Antibody substitutions against a MerR family regulator

The binder covers a largely helical surface of a MerR family transcriptional regulator from Bacteroidota, where hydrophobic side chains lie among charged and polar ones, bordered by loops. It is an antibody Fv with chains VH and VL. All structures and binding effects described here are inferred by computation, not observed.

Target sequence: MSNNFVHSSNKTTPSVPYKEVNEDHLKVYYPIGEVAEMLGVNVSLIRYWENEFDALKPVRNKKGNRFFTRNDLEYLRRIHQLVKVQGYTLDGAKKFLEESEQEWKRKQQLVQRLENIRAELQNLKRSLQL

Starting design: VH: EVQLVESGGDLVKPGGSLKLSCAASRFKSLFAYMSWVRQTPDKRLEWVATIELFNGNIYYPDSVKGRFTISRDNAKNTLYLQMSSLRSEDTAMYYCARTDLNYKEYWGQGTSVTVSS VL: DVVMTQTPLSLPVSLGDQASISCRSSQSLLLGGGNNALHWYLQKPGQSPKVLMYKASERASGVSDRFSGSGSGTDFTLKISRVEAEDLGVYFCSQNLQGRLTFGAGTKLELK

Predicted starting complex, target first:
């Protein structure tokens, strides 16, 4: 009992829809300094994680400055949770994220298959005018 | 300085409803948890609700599930607790708390709710 | 839910004494990376609770090194090496294993 927070927090949304969750404080892109402040870590640590985690690929402007998307922030949050909160080593966090991503992708493929089946049944029902 | 200010506590009768607010003065980060925690007259602390600001996941203990609803208004940096079907055991000082990813934790001063006939 | 049991419920001391407070959980608080999801709070008279220790053994900012936390899994201890007047109040342990917080009943540290 321990590790479900990283992946379940990304998918299971129990109760309240957020129409305005991103209004005042949500941007399309975040510069590395702002990301460091939000996570409570040094900019150098974020650069280090960028080098260590292949899935973390922030966009760069013409001057080479890093800008992080919402998805990049979510990935950084997962790294922070594993390393800072749970106490994983960097290599342990890499292994965990790689293994958990494969399981998550498999679950999403199953969900998509079930949704496709449901849609086909609904179309059949409609064509039979039930 | 980070400040949380609760309001909306009142005296209500059993079965009644009440909405608490928690205004935050300086929070901009999505990387936080916000919670309602209550302290009953015997000084015990009970967790009441949590929302993860980044992903919107919401958690309740069984004692309030179905009766209480946590919500937020990100534009106003305000957290709410809608309480219904109130019982005498809901009498408590209700605190709003915010915890960032590094366990920096901020608590308000509380708002008092009394459920009595 | 995880039940948190504190002992003692009341701890009378003289200033300068050592103090030791125990907290047990009904489930292991050990996380996958080796940290524990256990925290300590101090509530001084007339104040809201303040975090004192997190992850069992890490002192919060501004907390004296007279405080130390130890333990893992289900058994945890908070120690005060030399009690001062500012340490008086109620100490709570808490767990936050999966975001479903539960608290111990508290230990009141008070003068004899």
């Amino acid at each position: 009992m321990s590790n479900n927070f990283v992946h379940s927090s990304n998918k299971t949304t129990p109760s309240v829809p957020y129409k305005e969750v991103n209004e005042d404080h949500l941007k399309v892109y975040y510069p590395i300094g702002e990301v460091a402040e939000m996570l409570g870590v040094n900019v150098s640590l974020i650069r280090y994680w960028e080098n260590e985690f292949d899935a973390l690929k922030p966009v760069r402007n013409k001057k080479g400055n890093r800008f992080f998307t919402r998805n990049d922030l979510e990935y950084l949050r997962r790294i922070h949770q594993l390393v800072k909160v749970q106490g994983y080593t960097l290599d342990g966090a890499k292994k965990f994220l790689e293994e958990s991503e494969q399981e998550w992708k498999r679950k999403q493929q199953l969900v998509q298959r079930l949704e496709n089946i449901r849609a086909e049944l609904q179309n059949l029902k409609r064509s039979l005018q039930l | 300085e980070v400040q949380l200010v609760e309001s909306g506590g009142d005296l209500v009768k059993p079965g009644g409803s009440l909405k608490l607010s928690c205004a935050a003065s300086r929070f901009k980060s999505l990387f936080a948890y916000m919670s309602w925690v209550r302290q009953t007259p015997d000084k015990r602390l009970e967790w009441v609700a949590t929302i993860e600001l980044f992903n919107g996941n919401i958690y309740y203990p069984d004692s309030v599930k179905g009766r209480f609803t946590i919500s937020r208004d990100n534009a106003k940096n305000t957290l709410y607790l809608q309480m219904s079907s109130l019982r005498s055991e809901d009498t408590a000082m209700y605190y709003c708390a915010r915890t960032d990813l590094n366990y920096k934790e901020y608590w308000g001063q509380g708002t008092s709710v009394t459920v009595s006939s | 839910d995880v039940v948190m049991t504190q002992t003692p419920l009341s701890l009378p001391v003289s200033l300068g004494d050592q103090a030791s407070i125990s907290c047990r959980s009904s489930q292991s608080l050990l996380l996958g990376g080796g940290n524990n999801a256990l925290h300590w709070y101090l509530q001084k008279p007339g104040q809201s609770p303040k975090v004192l220790m997190y992850k069992a053994s890490e002192r919060a900012s501004g907390v004296s090194d007279r405080f130390s936390g130890s333990g893992s899994g289900t058994d945890f201890t908070l120690k005060i090496s030399r009690v001062e007047a500012e340490d008086l109040g109620v100490y709570f342990c808490s767990q936050n294993l999966q975001g479903r917080l539960t608290f111990g009943a508290g230990t009141k540290l008070e003068l004899k």

Numbering runs sequentially along each chain, and residues without a VH or VL label belong to the target. The starting design is the first running best.

The first design changes VH asparagine 57 to aspartate, VL glycine 32 to tyrosine and VL glutamine 98 to asparagine. The old residues respectively touch Pro14, graze Gln86 and Tyr88, and graze Phe5. The net prediction is poorer binding. VH Asp57 forms a salt bridge with Lys19, VL Tyr32 reaches Asn10, Lys11 and Tyr88, and VL Asn98 brushes Ser8 and Pro14. The binder shifts, so these contacts may come at the expense of overall fit.

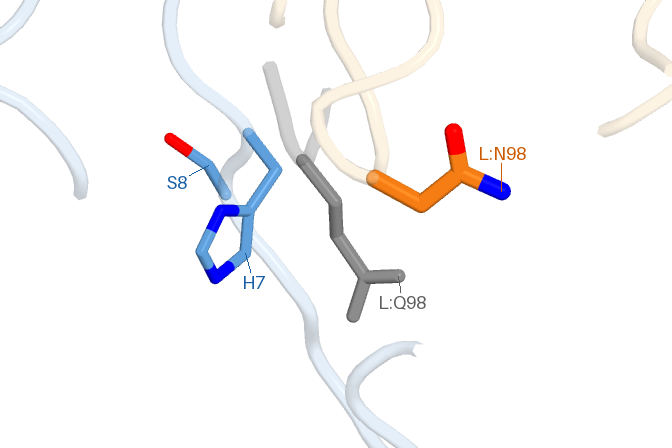
VL glutamine 98 to asparagine near His7 and Ser8, with the old binder laid onto the new pose (old side chain gray, new orange, target blue). Here and below, any dashes link polar atoms that lie close in one sampled model; some don't hold up in repeat predictions, and the text doesn't count them.

The next changes VH phenylalanine 31 to asparagine and VH leucine 101 to valine. The ring rests against Met38, Leu39, Leu73 and Arg77, and the leucine against His80. So altered, the binder is predicted to bind far less readily. No reliable placement emerges, plausibly because both substitutions withdraw hydrophobic surface.

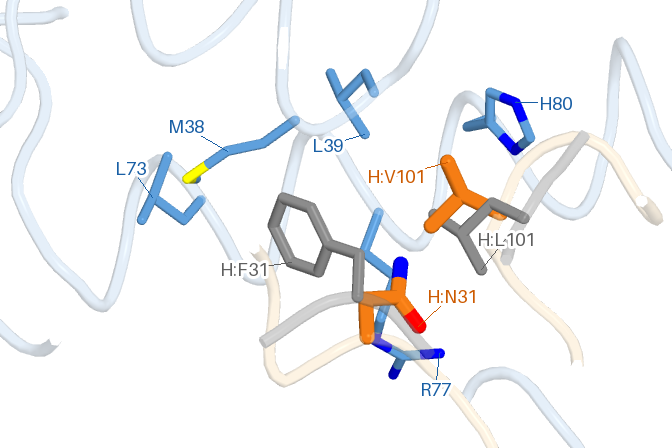
VH phenylalanine 31 to asparagine and leucine 101 to valine, laid onto the earlier pose beside Met38, Leu39, Leu73, Arg77 and His80.

Two VL substitutions follow, glycine 33 to glutamate and glycine 99 to proline. The former glycine hydrogen-bonds to Gln86, backbone to backbone, while the latter skims Phe5. In short, much worse binding is likely. The complex cannot be modelled with confidence; either loop may need a conformation that glycine permits.

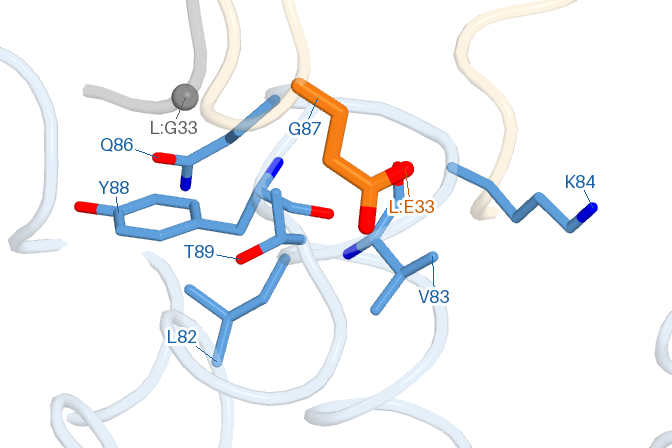
VL glycine 33 to glutamate, laid onto the earlier pose near Lys84, Gln86 and Tyr88.

In VH, the fourth design changes leucine 30 to isoleucine, phenylalanine 31 to leucine and glutamate 52 to aspartate. VH Leu30 grazes Leu26 and Tyr30, VH Phe31 spans Met38, Leu39, Leu73 and Arg77, and VH Glu52 has no stable partner. These leave a predicted stronger binder, the new running best. VH Ile30 meets His25, VH Leu31 keeps Met38 and Leu39, and VH Asp52 forms a salt bridge with Arg77. Removing the ring may free that arginine for the carboxylate, although the contributions cannot be separated.

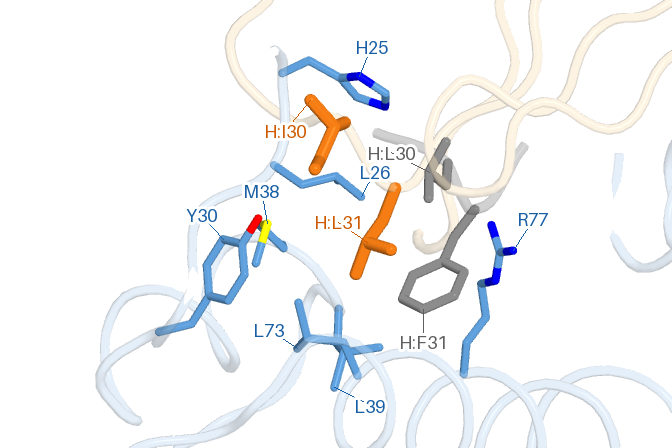
VH phenylalanine 31 to leucine and leucine 30 to isoleucine, with His25, Met38, Leu39 and Arg77.

The fifth returns VH leucine 31 to phenylalanine and changes VL leucine 101 to methionine. The leucines touch Met38 and Leu39, and Met1 and Phe5, respectively. Introduced together, these are a predicted setback for binding. The ring regains Leu73 and Arg77, but the binder moves, contacts with His25 lapse, and VL Met101 finds no lasting partner. Either substitution could be responsible.

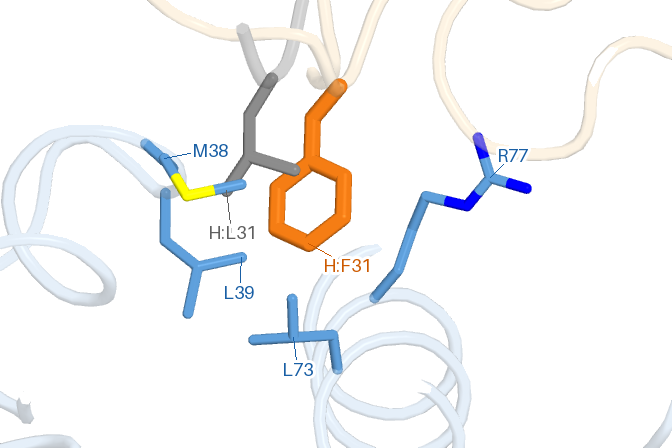
VH leucine 31 to phenylalanine beside Met38, Leu39, Leu73 and Arg77.

The sixth changes VH asparagine 57 to lysine, VH tyrosine 103 to leucine and VL glutamine 98 to asparagine. The asparagine makes no consistent contact, the tyrosine lies against Val85, and the glutamine skims Ser8. Predicted binding places it about level with the running best, which stays. VH Leu103 still covers Val85, suggesting that a ring is unnecessary there, and the other new residues do not settle on the target.

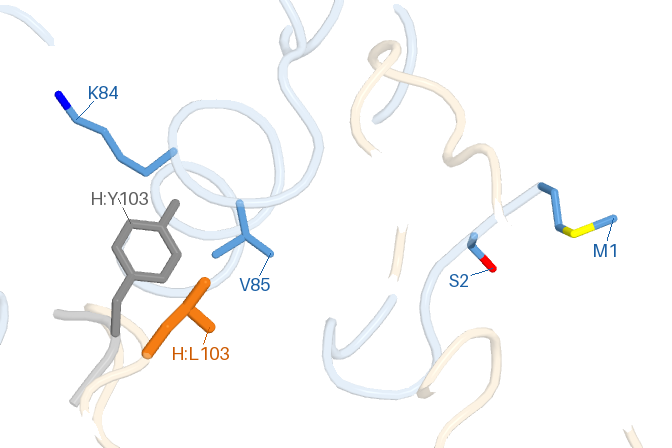
VH tyrosine 103 to leucine near Lys84 and Val85.

Next come VH threonine 50 to tyrosine, VL leucine 31 to valine and VL asparagine 35 to glutamine. The threonine touches Phe5 and the leucine Gln86, while the asparagine hydrogen-bonds to the backbone of Val85 and Gln86. The overall prediction is far poorer binding. With no dependable model, the cause is uncertain: the tyrosine may crowd its surroundings, or altered side-chain lengths may spoil the fit around Gln86.

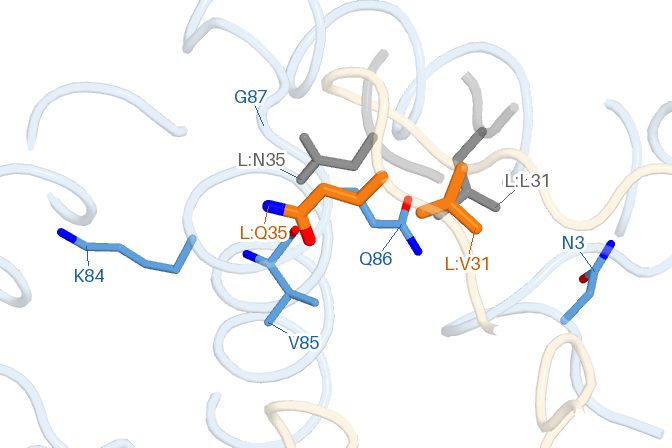
VL asparagine 35 to glutamine and leucine 31 to valine near Val85 and Gln86.

The eighth design changes VH serine 29 to asparagine, phenylalanine 54 to leucine and tyrosine 103 to leucine. The serine touches Met38, the tyrosine Val85, and the phenylalanine Leu26, Arg70, Leu73, Glu74 and Arg77. The binder is now expected to bind more readily, and becomes the running best. VH Leu54 gives up only Leu26, and the other two keep their partners. As the binder shifts, VH Ile30 reaches Arg70 and VH Ile58 reaches Glu20. Smaller hydrophobic side chains may allow better seating, though no substitution is isolated.

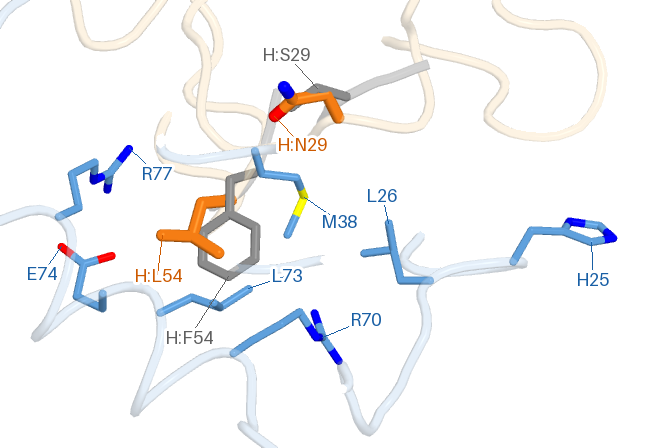
VH phenylalanine 54 to leucine and serine 29 to asparagine, with Met38, Arg70, Leu73, Glu74 and Arg77.

In VL, the ninth changes asparagine 35, which hydrogen-bonds to the Val85 and Gln86 backbone, to leucine, and arginine 100, which brushes Ser15, to phenylalanine. In brief, little change in binding is likely, and the running best stands. VL Leu35 loses the bond to Val85 but keeps the backbone bond to Gln86 and adds contact with Gly87, which may compensate. VL Phe100 makes no lasting contact.

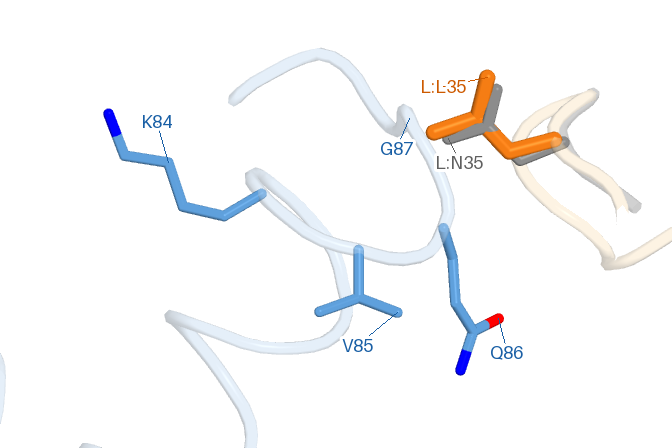
VL asparagine 35 to leucine beside Val85, Gln86 and Gly87.

The tenth reverts VH asparagine 29 to serine and VH leucine 31 to phenylalanine. Both old residues touch Met38, and the leucine also touches Leu39. This leaves a predicted weaker binder. The serine hydrogen-bonds to the Met38 backbone and the ring again reaches Leu73 and Arg77, but the binder shifts, parting VH Ile30 from Arg70 and VH Ile51 from Glu20. The ring may obstruct better seating elsewhere.

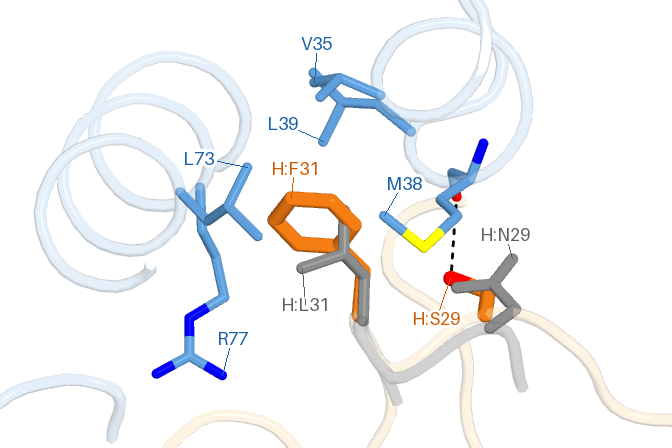
VH leucine 31 to phenylalanine and asparagine 29 to serine, with Met38, Leu39, Leu73 and Arg77.

The eleventh changes VH leucine 31 to tyrosine, VH glycine 56 to serine and VL leucine 101 to asparagine. These residues respectively touch Met38 and Leu39, bond to the Glu20 backbone, and touch Met1. In this binder, the set is expected to hinder binding. The tyrosine hydrogen-bonds to the Leu73 backbone, the serine trades Glu20 for Val21 and Glu23, and the asparagine loses Met1. Reintroducing a ring at VH 31 again accompanies a shift and a decline, though never as the sole change.

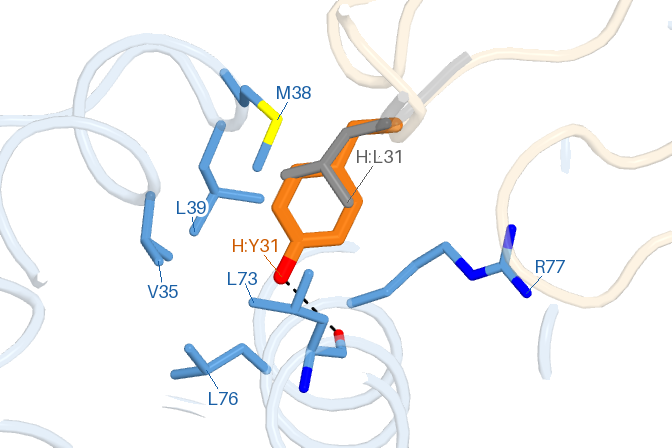
VH leucine 31 to tyrosine among Met38, Leu39, Leu73 and Arg77.

The twelfth changes VH glutamate 105 to threonine and VL alanine 37 to asparagine, neither of which holds a contact with the target. Predicted binding puts it above the running best, which it replaces. The new residues also lack stable contacts, although the binder shifts and VL Gly33 recovers its backbone bond to Gln86. The contacts do not readily explain the gain; an indirect effect on loop shape is possible.

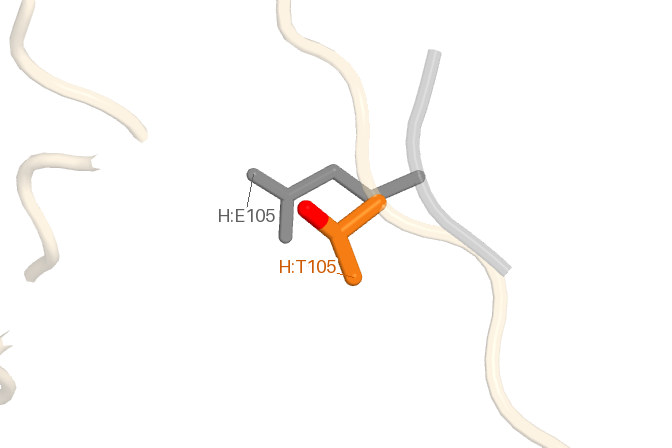
VH glutamate 105 to threonine, with no target residue close enough to draw.

The thirteenth changes VH asparagine 29 to glycine, VH leucine 54 to isoleucine and VL glycine 32 to threonine. The asparagine touches Met38, the leucine Arg70, Leu73, Glu74 and Arg77, and the glycine just reaches Gln86 and Tyr88. On balance, far poorer binding is predicted. VL Thr32 hydrogen-bonds to Gln86 and Tyr88, but VH Gly29 scarcely meets Met38 and VH Ile54 loses Arg70 and Leu73. Isoleucine, branching nearer the backbone, may fit this helix less well.

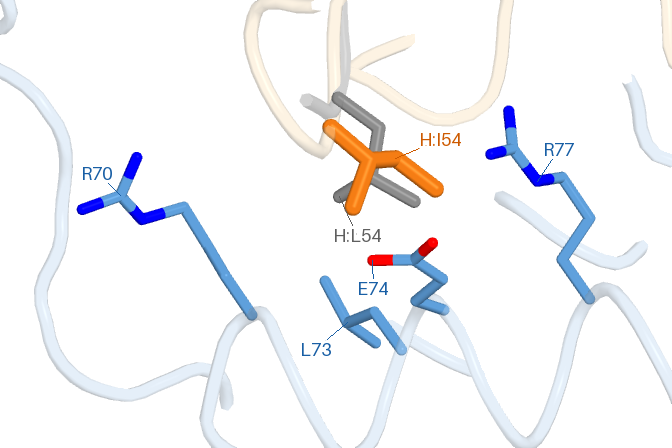
VH leucine 54 to isoleucine beside Arg70, Leu73, Glu74 and Arg77.

The fourteenth changes VH asparagine 55, which hydrogen-bonds to Lys19 and Glu74, to aspartate, and VL leucine 97, which has no regular contact, to isoleucine. The binder is then expected to bind much less readily. It shifts, and neither new residue engages the target. Aspartate lacks the amide's hydrogen-bond donor and is probably repelled by Glu74, though the VL substitution may contribute.

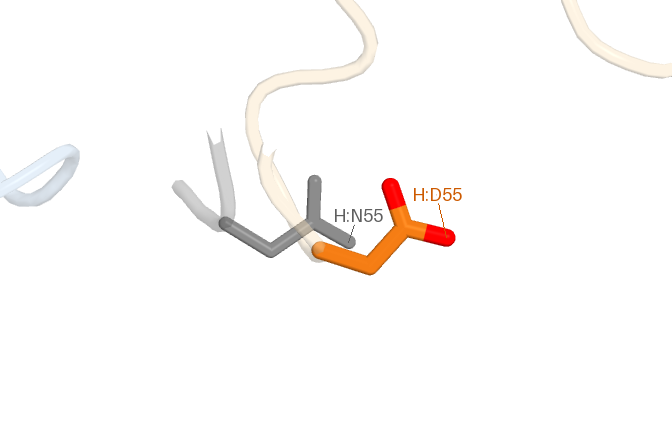
VH asparagine 55 to aspartate, with the old binder laid onto the new pose and no target residue close enough to draw.

The best design overall is the twelfth, which also carries the substitutions of the fourth and eighth. Its interface is confidently modelled, and it is predicted to bind far better than the starting design.

Final design: VH: EVQLVESGGDLVKPGGSLKLSCAASRFKNILAYMSWVRQTPDKRLEWVATIDLLNGNIYYPDSVKGRFTISRDNAKNTLYLQMSSLRSEDTAMYYCARTDLNLKTYWGQGTSVTVSS VL: DVVMTQTPLSLPVSLGDQASISCRSSQSLLLGGGNNNLHWYLQKPGQSPKVLMYKASERASGVSDRFSGSGSGTDFTLKISRVEAEDLGVYFCSQNLQGRLTFGAGTKLELK

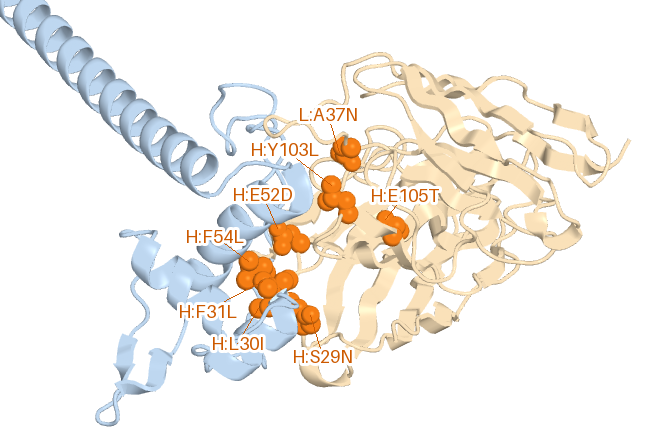
The final complex, target pale blue and binder pale orange, with side chains that differ from the start as orange spheres.

With the caution that every substitution is tested in company, the predictions favor leucine at VH 31 against Met38 and Leu39, at VH 54 along the helix from Arg70 to Arg77, and at VH 101 near His80. Leucine also suffices at VH 103 over Val85. The target's charges appear best met by aspartate at VH 52 for Arg77 and a neutral amide at VH 55 for Glu74. Backbone hydrogen bonds from VH 55 to 58 hold the loop from Tyr18 to Glu20, and those from VL 33 to 35 hold Gln86, so the glycines in these stretches are best retained. The predictions disfavor aromatic or small polar residues at VH 31, isoleucine at VH 54 and a negative charge at VH 55, and they suggest that added contacts help little when the binder must move out of a better fit to make them.